The starting design is a 94-residue minibinder that lies against RelE, an addiction module toxin from Gammaproteobacteria. All structures and binding outcomes described here are computed predictions, and none was measured experimentally.

Target sequence: MRLLHFIETTVFTKQITNLLIDDSYSDFQSFLSENPEVGDLIPGTGGVRKVRWVLPNTGKGKRGGIRVLYYYLDEFGIFYMLSVYAKSNTINISDKDKNRLKQVILAIKKAHNG

Starting design: MARITVERRRSSNGNLRIVVRVRKGDSPEASLEKPAGEVTIEESSLDELVSRAIRAIKRMAPELSEEELAEIARRLRESIRGGLARSRTFLFLE

In silico complex, binder last:
Amino acid sequence: MRLLHFIETTVFTKQITNLLIDDSYSDFQSFLSENPEVGDLIPGTGGVRKVRWVLPNTGKGKRGGIRVLYYYLDEFGIFYMLSVYAKSNTINISDKDKNRLKQVILAIKKAHNG
Amino acid sequence: MARITVERRRSSNGNLRIVVRVRKGDSPEASLEKPAGEVTIEESSLDELVSRAIRAIKRMAPELSEEELAEIARRLRESIRGGLARSRTFLFLE
């Protein structure tokens, strides 16, 4: 018996609510739970992964994809949903952003390992 | 297989407020169209909140064992009390 958690940062909740309806997000969660390590590791972040997801058509034309940043704790079955943004809004993650993510990951690891 | 979603909602009076949703079946599409149940719970005490949530989950998914319910209770309590993120938690049994 194993429980899978999806725990959102406040930033992620605001971002995903602006980008997806709940049914689309539920589909993404199902995909991620079946493929927890599908995202590419982002160097310099201590384990953050980036994964692409296709948004549904909204009736005005095809929508682009989104990029989801998450951290997966395999030992505990926990997904930390860190950030999400549309493909059109971001090209690269800066070194400063990578360092910030690394500090978040260190804090998460410390919280679970004591 | 049951899929349990617990979403924390804002409360203006400092109470703990959650929406508990239970979905059944192996297919997300089938479960999304007819969820087994949904309940909103508001309490000032974490213990009472979790107790009410587990009773509701047991009613909505009677096939869950007491061992599974106990694990859900433990994870839910931990998720609500602590951590870096507190807006929404989703729990899926495998």

Strand 4 of the binder pairs with the target's N-terminal strand: binder R88, F90, F92 and E94 make backbone hydrogen bonds to target E8, F6, L4 and R2, respectively. Binder helix 3 covers target M1, L3 and H5, while binder R3 and R23 reach the target helix around S26. Each variant is compared with the parent sequence, meaning the best design so far.

With S87Q, binding is expected to stay level with the parent sequence. The strand 4 serine hydrogen-bonds to target T13, whereas glutamine rests against target I7, perhaps an even trade. The mutation is not kept.

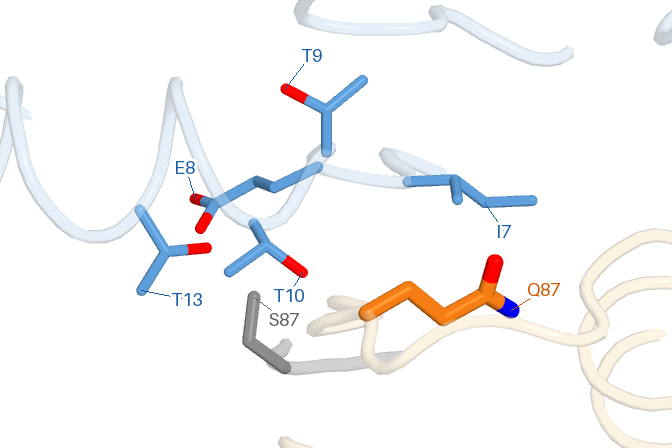
S87Q beside target I7, E8 and T13, with the old side chain gray, the new one orange and target residues blue. In every panel, a dashed line is a polar contact in that particular model; the text counts only contacts that most of the models share.

For L32T with I72D, the predicted outcome is a loss. Binder L32 (helix 1) and I72 (helix 3) only graze target D23 and L3, respectively, yet the variant cannot be placed reliably. Polar replacements may disturb the binder's own packing, though neither mutation is tested alone. Both are dropped.

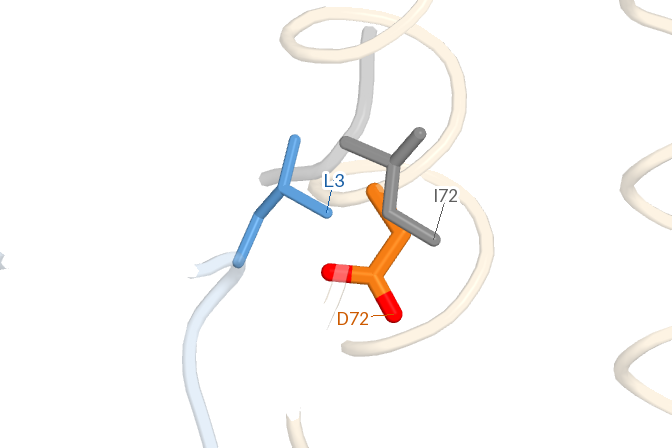
I72D beside target L3.

With F90E, the binder is predicted to hold the target less avidly. The strand 4 phenylalanine lies against target F6, Y25 and Q29, and glutamate leaves no dependable binding arrangement. A charge probably suits this largely aromatic patch poorly, and F90 stays.

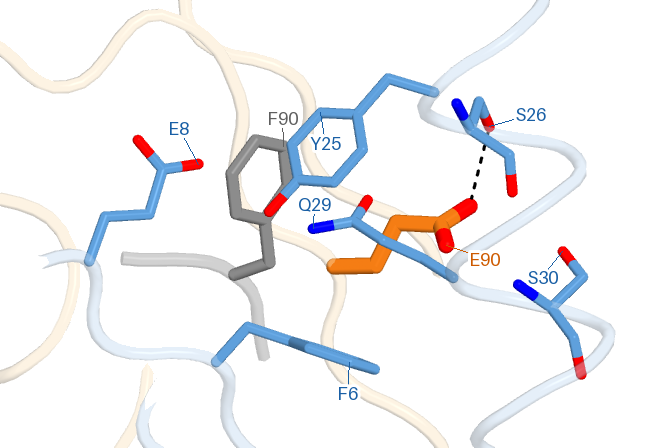
F90E with target F6, Y25 and Q29.

R88Q moves predicted binding sharply upward. The arginine forms salt bridges with target E8 and D22; glutamine instead hydrogen-bonds to target H5 and contacts I7. The binder also shifts: R86 and S87 take over backbone pairing with target E8, S87 leaves target T13, and F90 loses its backbone bond to target F6. Strand 4 appears to slide by one residue, which may matter more than the glutamine's own contacts. This variant becomes the parent sequence.

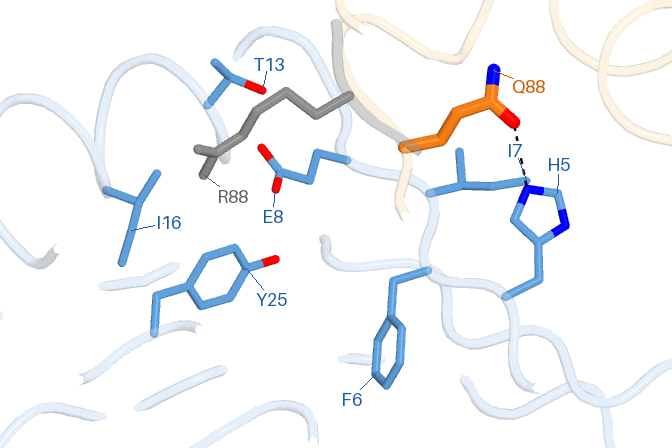
R88Q with target H5, I7 and E8.

Once R3N and S27K are introduced, binding is expected to decrease. Binder R3, on strand 1, touches target S26 and hydrogen-bonds to S30, while the shorter asparagine holds no lasting contact. Binder loop position 27 has no stable partner in either form, so R3N is the likelier cause. Neither is kept.

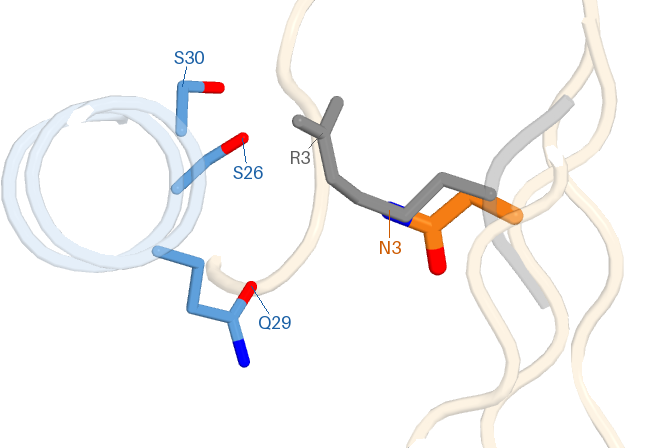
R3N near target S26, Q29 and S30.

For R3D with R75M, the computed outcome is a large loss, and the pair is discarded. The variant has no reliable placement. Aspartate reverses the charge near target S26 and S30, and methionine cannot reproduce the hydrogen bonds from R75, on binder helix 3, to target H5 and the F76 backbone. Either change could contribute.

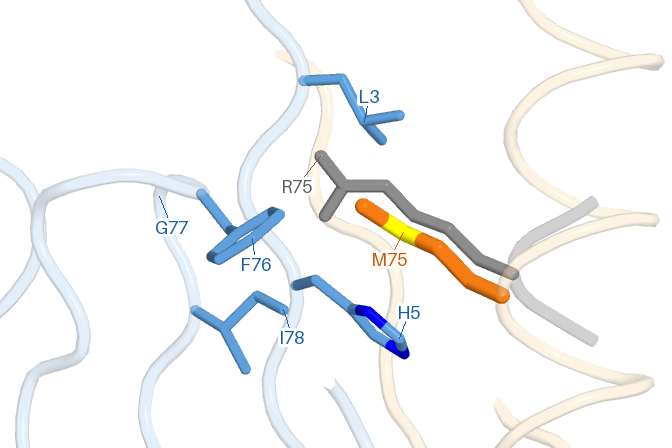
R75M with target L3, H5 and F76.

With F92M and L93Q, the binder is predicted to bind much as before. On strand 4, methionine preserves the contacts with target M1 and L3, while glutamine keeps those with target R2 and L4 and adds a hydrogen bond to the target S33 backbone. Elsewhere, helix 3 gains contact with target L3, but other interactions lapse, including the bond from R75 to target H5. The parent sequence stands.

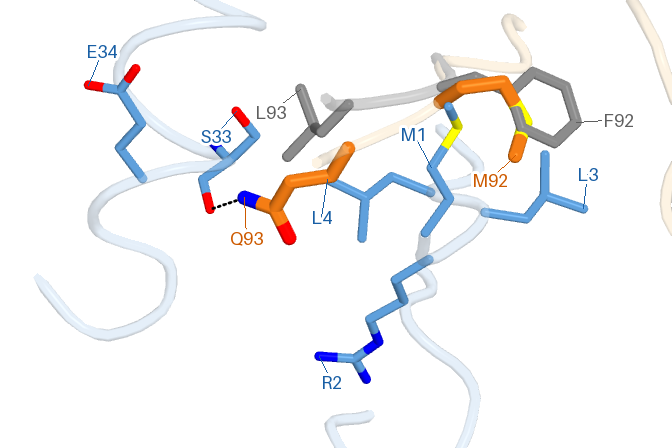
F92M and L93Q with target M1, L3, L4 and S33.

P28N with L91A sends predicted binding downward. On strand 4, alanine retains the backbone bond to target L4 but loses the leucine's contact with target F6. In binder helix 1, P28N removes only a glancing contact with target D23. Lost hydrophobic packing is a plausible cause, although it is not isolated, and both mutations are dropped.

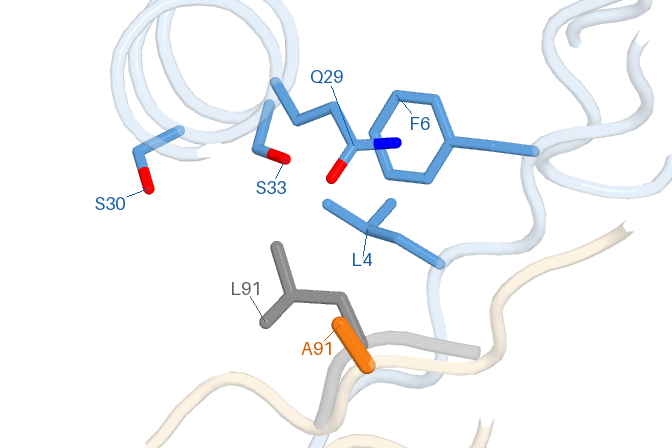
L91A with target L4, F6 and Q29.

With F90H, binding is expected to fall far below that of the parent sequence. Since the shift, F90 sits over target L3 and H5, and with histidine the complex has no well-defined arrangement. As with glutamate earlier, a more polar side chain seems a poor substitute for the phenyl ring, which is retained.

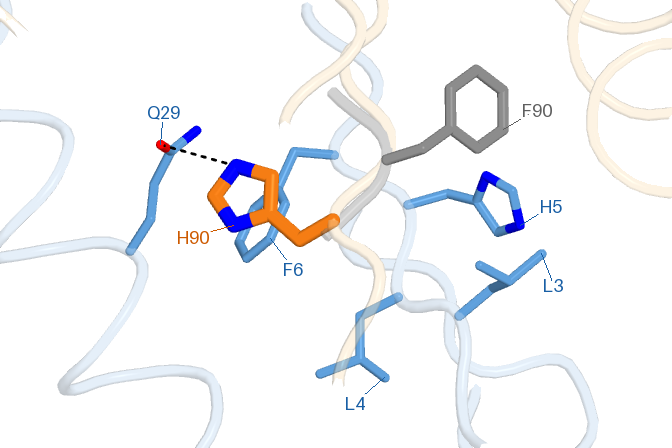
F90H with target L3, H5 and F6.

The predicted outcome for R75L with L93W is a heavy loss. Leucine still touches target L3 but gives up the hydrogen bonds to target H5 and F76. Tryptophan keeps the contacts of L93 and spreads onto target S30, S33 and E34, yet this added surface does not rescue the pair. Both variants replacing R75 fare badly, suggesting that its polar contacts matter, though each carries another mutation. Neither change is kept.

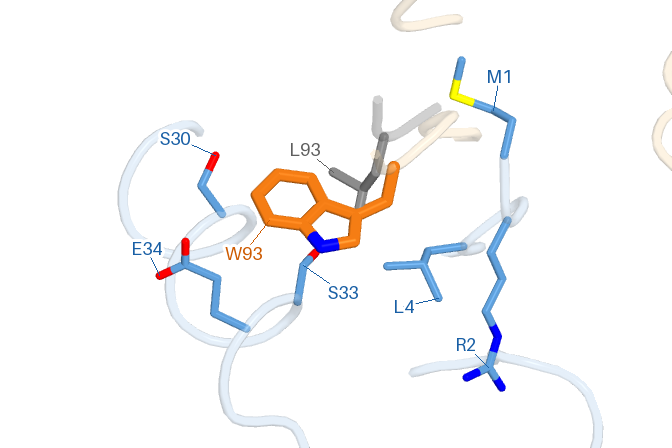
L93W with target L4, S30, S33 and E34.

With R3Y, the modelled binder holds the target less avidly. Tyrosine merely brushes target S30, losing the arginine's hydrogen bond there and its contact with S26; binder T89 also loses a hydrogen bond to target Q29. A rigid ring apparently cannot replace a long, flexible donor, and R3 stays.

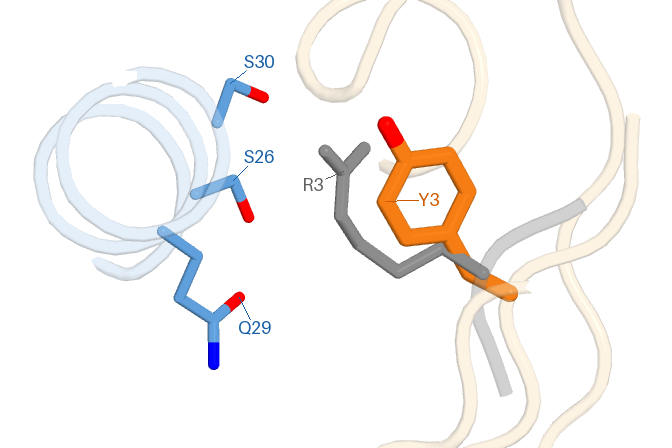
R3Y near target S26, Q29 and S30.

A2I with E68F moves predicted binding strongly upward. On strand 1, isoleucine lightly touches target M1, where alanine has no persistent contact. On helix 3, phenylalanine meets the same methionine as the glutamate it replaces. More hydrophobic surroundings probably suit target M1, even though binder R75 loses contact with target L3, and binder L93 with target L4. The credit cannot be divided, and both mutations enter the parent sequence.

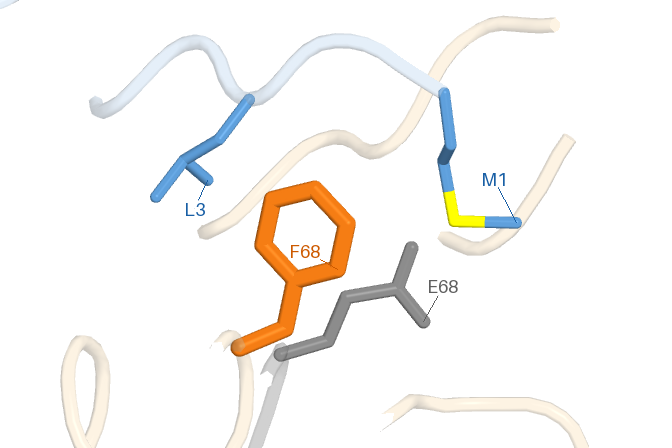
E68F beside target M1 and L3.

Once S87R is added, binding is expected to increase. Arginine keeps the serine's backbone pairing with target E8, adds a salt bridge to that glutamate and reaches target T13. Binder R3 and R23 also gain salt bridges to target D22 and D23, respectively, while binder A30 leaves D23. Better charge pairing is the likely explanation, and S87R is carried forward.

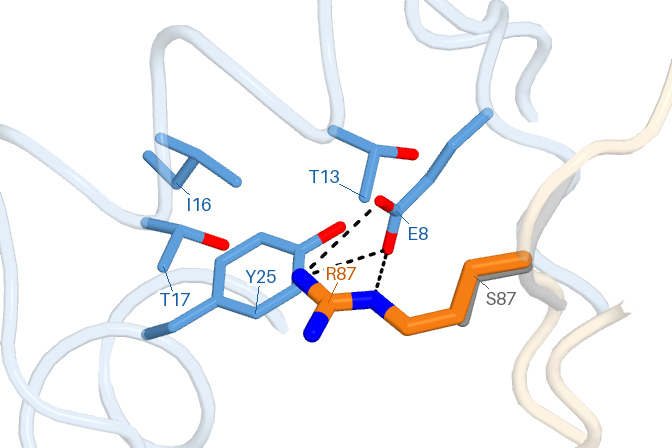
S87R with target E8, T13 and I16.

The predicted outcome for R86K is no appreciable change. Lysine makes the same backbone bond to target E8 and lies against target T10 and T13 as arginine does, so either long, basic side chain seems adequate at this end of strand 4. The parent sequence keeps R86.

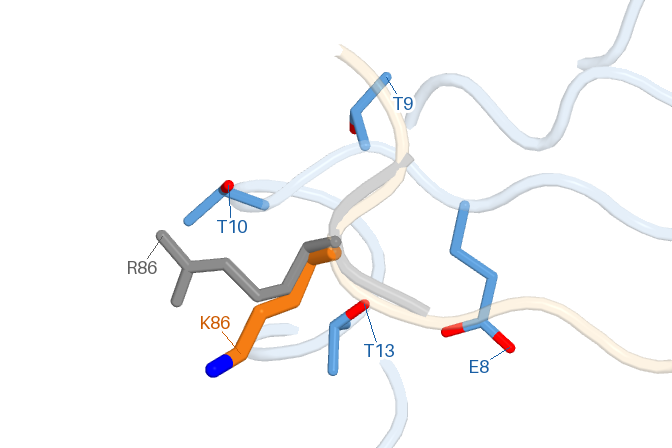
R86K with target E8, T10 and T13.

With R3K, the binder is expected to bind less tightly. Lysine hydrogen-bonds to target S26 and Q29 but lacks the arginine's salt bridge to target D22, and binder T89 loses its packing against Q29. Positive charge alone appears insufficient; arginine's reach and branched tip may be what counts. R3 is retained.

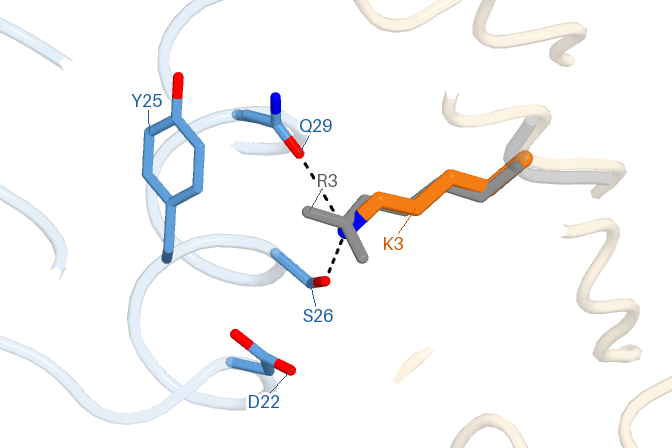
R3K with target D22, S26 and Q29.

S31T with F68Y moves predicted binding in neither direction. Binder position 31, in helix 1, skims target D23 either way. Tyrosine keeps the contact with target M1, hydrogen-bonds to its backbone and reaches target L3. The contacts do not explain why these additions bring no benefit, and the pair is not adopted.

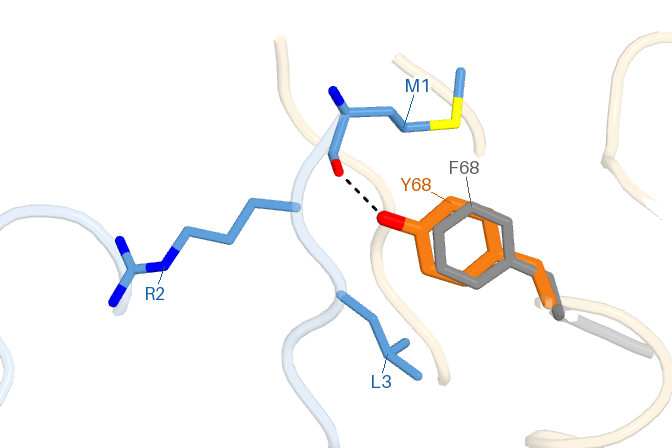
F68Y with target M1, R2 and L3.

With F92L, binding is expected to stay level with the parent sequence. Leucine covers target M1 and L3 as phenylalanine does, and binder F68 and E71 gain contact with L3. Together with the earlier methionine variant, this suggests that position 92 does not need a ring. F92 remains.

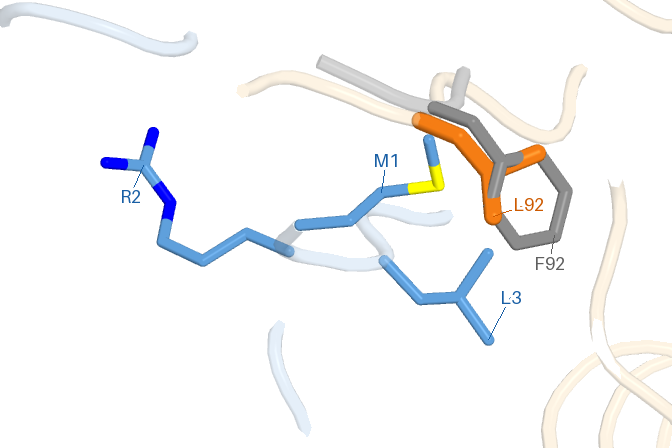
F92L with target M1, R2 and L3.

The best design overall carries A2I, E68F, S87R and R88Q. Its interface is modelled with confidence, and it is predicted to bind far better than the starting design.

Final design: MIRITVERRRSSNGNLRIVVRVRKGDSPEASLEKPAGEVTIEESSLDELVSRAIRAIKRMAPELSEEFLAEIARRLRESIRGGLARRQTFLFLE

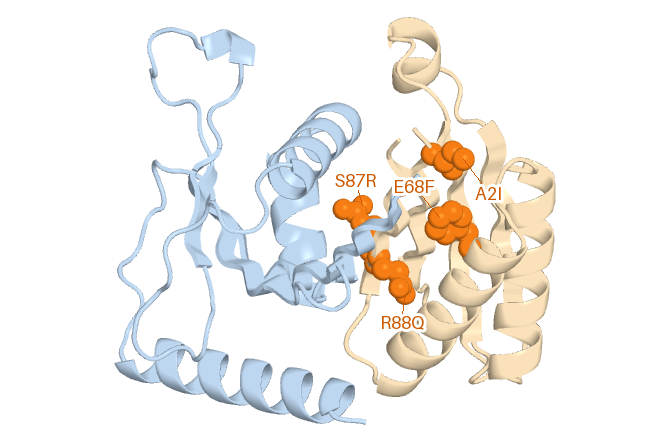
The whole final complex, with the target pale blue, the binder pale orange and side chains that differ from the start as orange spheres.

For this target, the predictions favor a binder strand paired along the N-terminal strand, with binder R86 and R87 bonded through the backbone to target E8, T89 to target F6, L91 to target L4 and L93 to target R2. Glutamine at binder position 88 goes with this alignment, and arginine at 87 complements target E8. Hydrophobic side chains are favored in the middle of the binder strand: phenylalanine at 90, probably leucine at 91, and phenylalanine, leucine or methionine at 92. Target M1 appears to prefer nonpolar neighbors, supplied jointly by binder I2 and an aromatic ring at 68. Flanking the strand, the predictions favor arginine at binder position 3, facing target D22, S26 and Q29, and probably at 75, bonding to target H5 and the F76 backbone.

The predictions argue against polar replacements for binder F90 and against replacing R3, even with lysine. Less certainly, since the mutations come in pairs, they disfavor removing R75, trimming L91 or making L32 and I72 polar. Extra contacts at the edge of the site, as at binder position 93, do not by themselves signal better predicted binding.